Target, a bacterial 2Fe-2S ferredoxin: MSDAPEMAPYARHVFLCTGAYCDPLGKAKRLYHLLGQCLGELGEYDNPERVKRGLTPCLGVCYNGPLLVVYPEGIWYHSVDEALLWRIVEEHLRGGQPVEEYVFHRLCSREVCKEE

Starting binder, a nanobody: QVQLQESGGGLVQAGGSLRLSCAASERLSSIFLVGWFRQGPGKEREFAAAIFMHSGSTYYADSVKGRFTISRDNDKNTVYLQMNSLKPDDTAVYYCAAIDLLRGGRRNDPEDYDYWGQGTQVTVSS

Modelled complex:
């Protein structure tokens, strides 16, 4: 009946920007692979708490990269290097608490943001 | 599965120092997070300090910040809590606790920790 792909539930999606201005030194690809190694220890495809990763073209914010976005919270990090990536994995993705000094934006719901 | 053993507690005068040790039965590389908690007389168990095993990032409760330092020695499978400028209010049973590498959890919530030591008494006399 369906040609649609199947996807098990998962908790978070992490995106790294590879845009030329976000990542002029080309570091995002290495960070993406490192992130995959860290996340591979979090579980199997059937684990609803798993974290998925992706690379993305320019996200519309093109300075102080590499940029990393955590969905669904909508937490945006700047200046991501290997050291910060490990802190994000441990403290935020697995520990539930963002690395606040590198957060520069938080996506909000319509209800939360309606007073802006 | 992971067994934790605290040591280094004892009686010390106010203003003194102690170093607590938490020896793990497995490599620290198999542990996600180690925390120190303490429970004073008639009080709830409270967060004191934590260290993330890979990044080495450390966090402290406000009541101990600047006086306590958490560290680790991977070769000895041991996490330390250096306690300086001790006050009578620091009197408590100190527990080390760990979260397994394959789990996750909040650093300051004792309910998220999987493994606990038996505790070591620290008594600070005035």
């Amino acid at each position: 009946m369906s040609d649609a792909p199947e996807m098990a539930p998962y908790a978070r999606h992490v995106f790294l920007c590879t845009g030329a201005y976000c990542d002029p030194l080309g570091k995002a690809k290495r960070l993406y692979h490192l992130l995959g190694q860290c996340l591979g220890e979090l579980g199997e495809y059937d684990n609803p708490e798993r974290v998925k990763r992706g690379l993305t073209p320019c996200l519309g914010v093109c300075y102080n990269g590499p940029l990393l976005v955590v969905y669904p919270e909508g937490i945006w990090y700047h200046s991501v290097d290997e050291a910060l990536l490990w802190r994000i994995v441990e403290e935020h993705l697995r520990g539930g608490q963002p690395v606040e000094e590198y957060v520069f934006h938080r996506l909000c719901s319509r209800e939360v943001c309606k007073e802006e | 599965q992971v067994q934790l053993q605290e040591s280094g507690g004892g009686l010390v005068q106010a203003g003194g120092s102690l170093r607590l040790s938490c020896a793990a039965s497995e490599r620290l590389s198999s542990i996600f997070l180690v925390g120190w908690f303490r429970q004073g007389p008639g009080k709830e168990r409270e967060f004191a300090a934590a260290i993330f095993m890979h990044s080495g990032s450390t966090y402290y409760a406000d009541s101990v910040k600047g006086r306590f330092t958490i560290s680790r020695d991977n070769d000895k499978n041991t996490v330390y809590l250096q306690m300086n400028s001790l006050k009578p209010d620091d009197t408590a049973v100190y527990y080390c606790a760990a979260i397994d590498l394959l789990r996750g959890g909040r650093r300051n919530d004792p309910e998220d920790y999987d493994y606990w030591g038996q505790g070591t008494q620290v008594t600070v006399s005035s």

The site on the target is mostly helical, comprising Glu41, Leu42, Trp86, Arg87, Glu90, Glu91, Arg94 and Gly95, with Gly96 and Gln97 in the loop that follows. The nanobody meets it with its loops CDR1, CDR2 and CDR3. Numbering runs sequentially along each chain, rather than by an antibody scheme, and all mutations are in the binder.

Every structure here is predicted by computer, and every outcome is scored from the modelled interface, not measured. Each mutant is built on and compared with the working design, the best one so far.

## Mutant 1: G105D

What happens when G105D puts an acidic side chain into CDR3?

Prediction: Binding is computed to be far weaker. Gly105 makes a backbone-to-backbone hydrogen bond with the target's Arg94, whereas the mutant cannot be placed reliably on the target. Aspartate might seem a natural partner for arginine, but this close approach may need glycine's small size or flexibility. Gly105 stays.

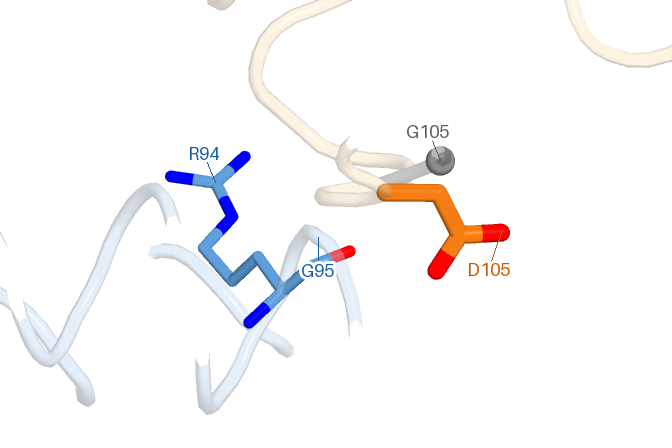
G105D is overlaid on the earlier pose near target Arg94 and Gly95, with the old side chain gray, the new one orange and target residues blue. In every panel, a dashed line is a polar contact in that particular model; a bond that most other predictions lack is treated as absent in the text.

## Mutant 2: F52R and H54W

How does CDR2 respond to F52R together with H54W?

Prediction: The pair is computed to be highly unfavorable. Phe52 rests against the target's Glu90 and Glu91. His54 packs and hydrogen-bonds with target Trp86, while its backbone bonds to Glu90. The mutant has no dependable bound structure, so losing the ring at 52, adding bulk at 54, or both could be responsible. Neither mutation is kept.

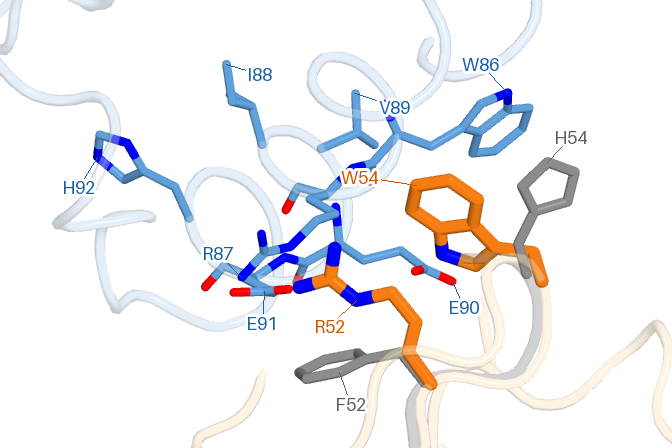
F52R and H54W are overlaid on the earlier pose beside target residues Trp86 through His92.

## Mutant 3: D100H and R107Y

What follows when D100H and R107Y replace charged CDR3 residues with rings?

Prediction: This mutant is far inferior by the score. Asp100 only grazes the target's Arg94, and Arg107 hydrogen-bonds to target Gln97. With both replaced, the placement of the binder becomes uncertain. A lost bond or a reshaped loop is plausible, but the effects cannot be separated. The starting sequence remains the working design.

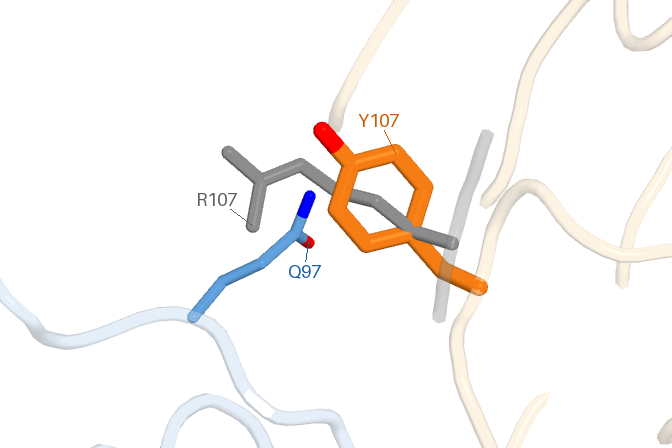
R107Y is shown with the target's Gln97.

## Mutant 4: H54R and L102R

What is the effect of arginines in CDR2 and CDR3, through H54R and L102R?

Prediction: The mutant is predicted to bind more tightly. Arg54 gives up histidine's hydrogen bond to the target's Trp86, but keeps the packing there and the backbone bond to Glu90. Leu102 only skims target Glu41, Leu42 and Arg94, whereas Arg102 lies against Leu42 and Gly43. Its backbone also bonds to Arg94, a contact that the binder's Leu101 loses.

Long, positive side chains plausibly suit a surface rich in acidic groups, though the credit cannot be divided between them. Both mutations enter the working design.

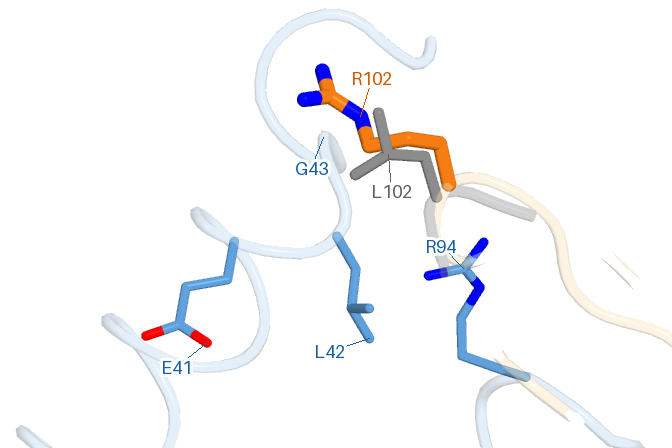
L102R is shown with target Glu41, Leu42, Gly43 and Arg94.

## Mutant 5: F32Q

What does F32Q, an aromatic-to-polar mutation in CDR1, do?

Prediction: Computed binding is essentially unchanged. Phe32 packs against the target's Glu90 and Arg94. Gln32 still touches Arg94 and hydrogen-bonds to the backbone of Glu90. Elsewhere in the binder, Met53 gains a backbone bond to Glu90 and Arg103 loses one to Arg94. These exchanges appear to cancel, and the working design keeps Phe32.

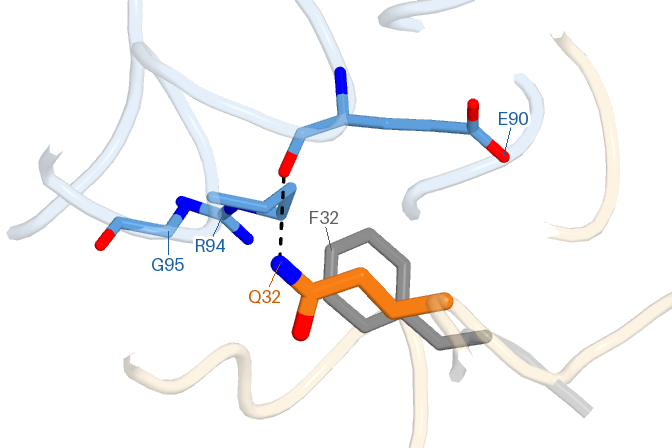
F32Q is shown with target Glu90, Arg94 and Gly95.

## Mutant 6: F52Y

How does adding a hydroxyl to the CDR2 ring, with F52Y, affect the interface?

Prediction: Predicted binding is stronger. Tyr52 lies against the target's Glu90 and Glu91, just as phenylalanine does. The gains appear in CDR3, where the Arg107 backbone and Asn108 form hydrogen bonds with target Gln97. The hydroxyl has no evident bond to the target, so it may act indirectly by settling that loop. F52Y is carried forward.

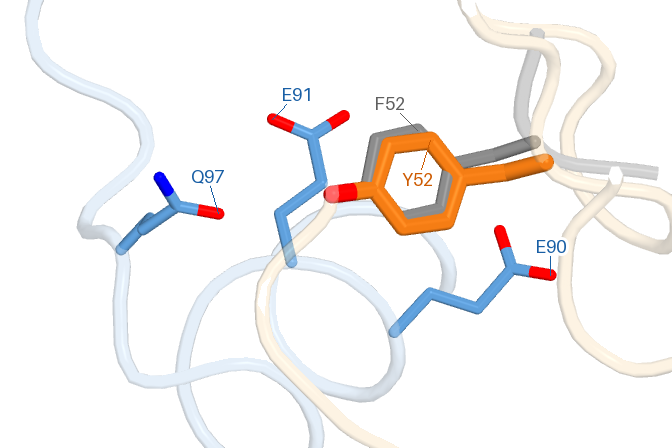
F52Y is shown with target Glu90, Glu91 and Gln97.

## Mutant 7: R102E and R106Q

What happens when R102E and R106Q make CDR3 less positive?

Prediction: The mutant is expected to bind far more weakly. In the current working design, Arg102 forms a salt bridge with the target's Asp46 and a backbone bond to Arg94, while Arg106 leans on target Gln97. No convincing complex emerges for the mutant. Glu102 could be repelled by Asp46, although the mutation at 106 may contribute too. Both arginines stay.

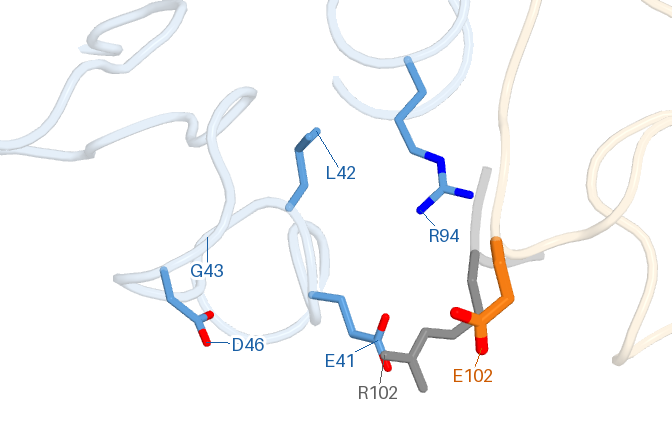
R102E is shown with target Glu41, Leu42, Gly43, Asp46 and Arg94.

## Mutant 8: R54H and Y59F

How does the design fare when R54H restores histidine and Y59F removes a hydroxyl in CDR2?

Prediction: Predicted binding is much weaker. His54 regains the hydrogen bond to the target's Trp86, but lacks the salt bridge to Glu41 and the packing on Glu90 that Arg54 now shows. Phe59 still touches target Glu91, yet cannot make tyrosine's hydrogen bonds to Arg87 and Glu91.

Farther off, the binder's Phe32 and Leu101 leave target Leu42, and Arg102 loses its backbone bond to Arg94. Both mutations remove polar contacts, so neither can be blamed alone, and neither is adopted.

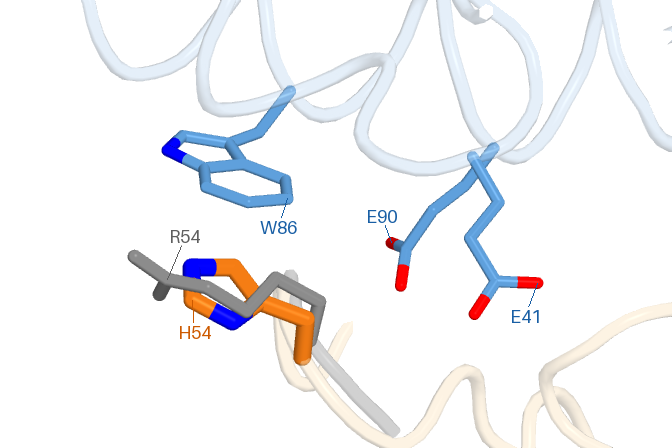
R54H is shown with target Glu41, Trp86 and Glu90.

## Mutant 9: R107H

What does R107H, a shorter and mostly neutral side chain in CDR3, do by itself?

Prediction: It is computed to be strongly unfavorable. Arg107 packs against the target's Gln97 and bonds to it through the backbone. His107 keeps the backbone bond and trades the packing for a side-chain hydrogen bond. The binder's Asn108 loses its bond to Gln97, while Ser55 gains contact with target Trp86 and Arg87.

These modest shifts do not explain so large a drop. Arginine's reach and charge near target Glu91 may matter. Arg107 is retained.

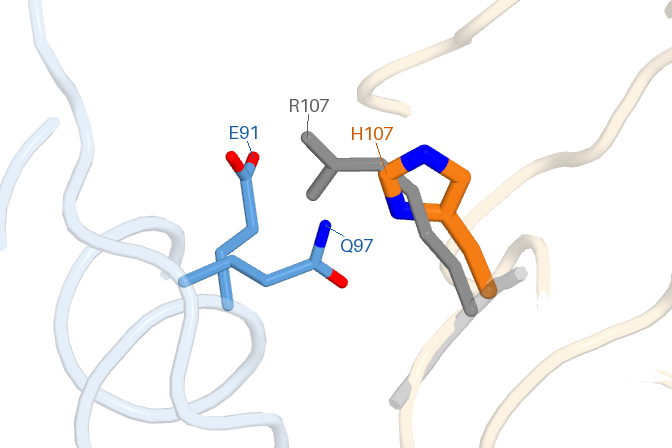
R107H is shown with target Glu91 and Gln97.

## Mutant 10: M53F and G105E

What comes of combining M53F in CDR2 with G105E in CDR3?

Prediction: The score ranks this mutant as far inferior. Met53 has only marginal contact with the target's Glu90, while Gly105 bonds to the Arg94 backbone. The mutant finds no trustworthy binding position. Given the result for G105D, replacing glycine is the likelier cause, though Phe53 is untested alone. Both mutations are dropped.

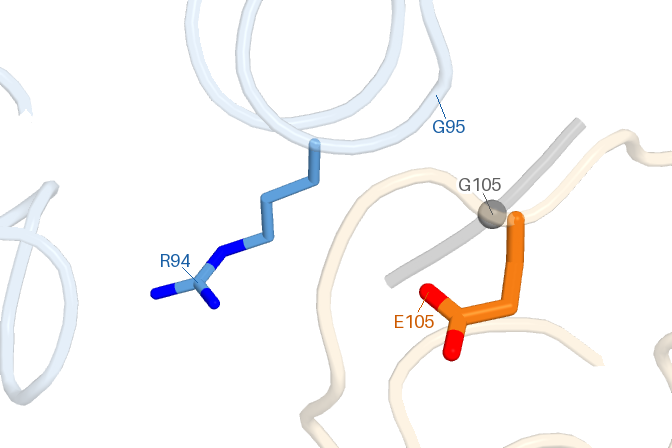
G105E is shown with target Arg94 and Gly95.

## Mutant 11: R106S and N108Q

How do R106S and N108Q, which shorten one CDR3 side chain and lengthen another, affect the design?

Prediction: The mutant is predicted to bind more weakly. Arg106 packs against the target's Gln97, but Ser106 merely brushes Gly95 and Gln97. Asn108 hydrogen-bonds to Gln97, while Gln108 loses the bond despite carrying the same amide group. Side-chain length may therefore matter at either position. The working design is unchanged.

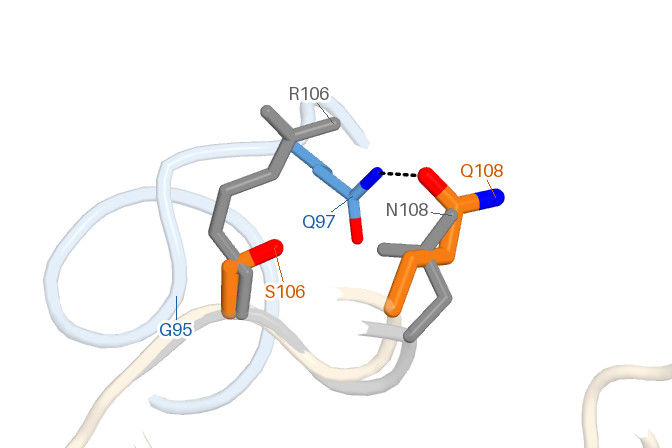
R106S and N108Q are shown with target Gly95 and Gln97.

## Mutant 12: G105P

What happens when G105P stiffens the CDR3 backbone?

Prediction: Binding is modelled as far weaker. Gly105 pairs with the backbone of the target's Arg94, but the proline mutant has no reliable docked arrangement. Proline adds bulk, restricts backbone angles and lacks an amide hydrogen. Since uncharged proline fares as poorly as aspartate, space or loop geometry is a likelier explanation than charge. Gly105 remains.

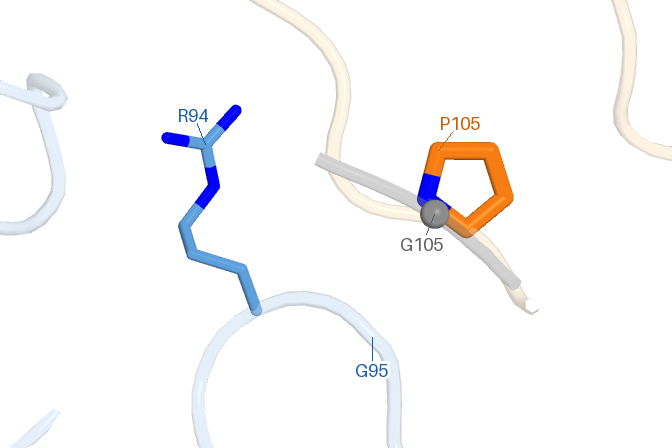
G105P is shown with target Arg94 and Gly95.

## Mutant 13: Y52Q and R107N

What is the result of placing amides in CDR2 and CDR3 with Y52Q and R107N?

Prediction: The combination is computed to be very unfavorable. Tyr52 covers the target's Glu90 and Glu91, and Arg107 packs and backbone-bonds with target Gln97. The mutant's binding mode is unresolved. The result fits a need for a ring at 52 or arginine at 107, without distinguishing them. Neither mutation is carried forward.

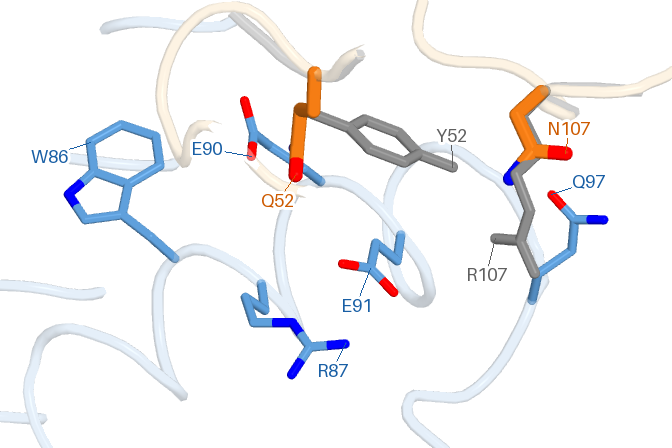
Y52Q and R107N are overlaid on the earlier pose with target Trp86, Arg87, Glu90, Glu91 and Gln97.

## Mutant 14: R102S and G105T

How does CDR3 respond to the small hydroxyl-bearing residues of R102S and G105T?

Prediction: Expected binding is much weaker. Arg102 pairs with the target's Asp46, and the backbones of both Arg102 and Gly105 bond to target Arg94. The mutant cannot be positioned with confidence. Serine cannot make the salt bridge, and branched threonine may crowd the space glycine occupies. Either could account for the result, and the working design stands.

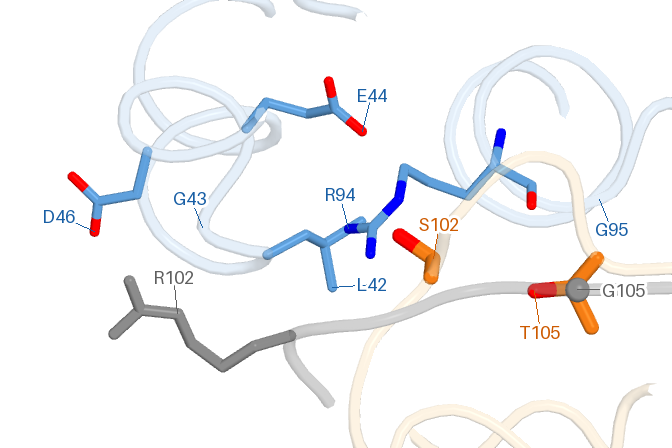
R102S and G105T are overlaid on the earlier pose with target Leu42, Gly43, Glu44, Asp46, Arg94 and Gly95.

## Mutant 15: L33V and S55T

What do the conservative mutations L33V in CDR1 and S55T in CDR2 do together?

Prediction: The mutant is superior by the score. Neither Leu33 nor Val33 makes lasting contact with the target. Ser55 hydrogen-bonds to target Glu90 through its side chain and backbone, whereas Thr55, with its extra methyl group, packs against Trp86 and Arg87 instead.

The binder's Ile31 now meets target Leu42, Arg54 gains a salt bridge to Glu90, and Leu101 packs against Glu90. Meanwhile Phe32 loses its packing on Leu42, Glu90 and Arg94. The interface seems to reseat itself, and either mutation could drive that shift. Both are kept.

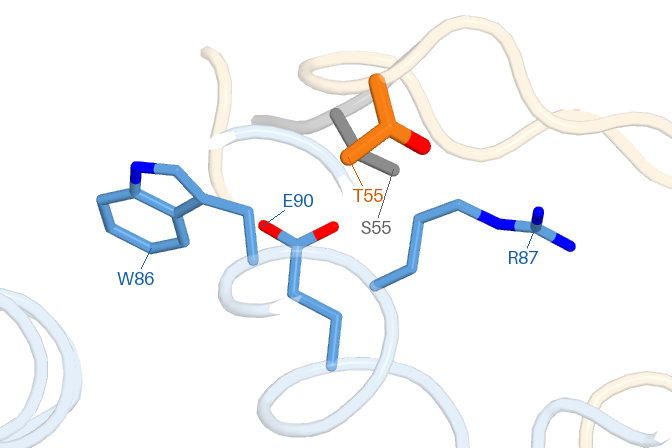
S55T is shown with target Trp86, Arg87 and Glu90.

## What this target wants

The best design overall carries L33V, F52Y, H54R, S55T and L102R. It is predicted to bind far more tightly than the starting nanobody, with a confidently modelled interface.

Final sequence: QVQLQESGGGLVQAGGSLRLSCAASERLSSIFVVGWFRQGPGKEREFAAAIYMRTGSTYYADSVKGRFTISRDNDKNTVYLQMNSLKPDDTAVYYCAAIDLRRGGRRNDPEDYDYWGQGTQVTVSS

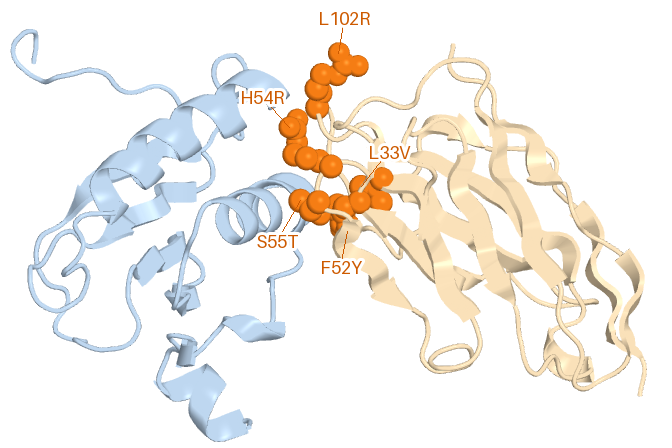
The final complex shows the target in pale blue, the binder in pale orange and side chains that differ from the start as orange spheres.

In CDR2, the predictions favor tyrosine at 52 over the target's Glu90 and Glu91, and a long, positive Arg54 that packs on Trp86 and pairs with Glu41 and Glu90. Compact Thr55 fits against target Trp86 and Arg87, while Ser57 and Tyr59 offer hydroxyls to Arg87 and Glu91. Of the adopted mutations, only F52Y shows its benefit in isolation.

In CDR3, they favor glycine at 105, whose backbone joins those of Leu101 and Arg102 in bonding to the target's Arg94. Leu101 and Arg102, with Ile31 from CDR1, supply packing around target Leu42. Arg106, Arg107 and Asn108 surround target Gln97, and Arg107 also forms a salt bridge with Glu91.

The clearest things to avoid are replacing Gly105 and exchanging Arg107 for histidine. Paired mutations also caution against losing the ring at 52, the hydroxyl at 59, the amide's fit at 108, or the arginines at 54, 102 and 106. Overall, the predictions favor long basic side chains and well-placed hydroxyls facing this acidic surface, with CDR3 free to bring its backbone close to the target's Arg94.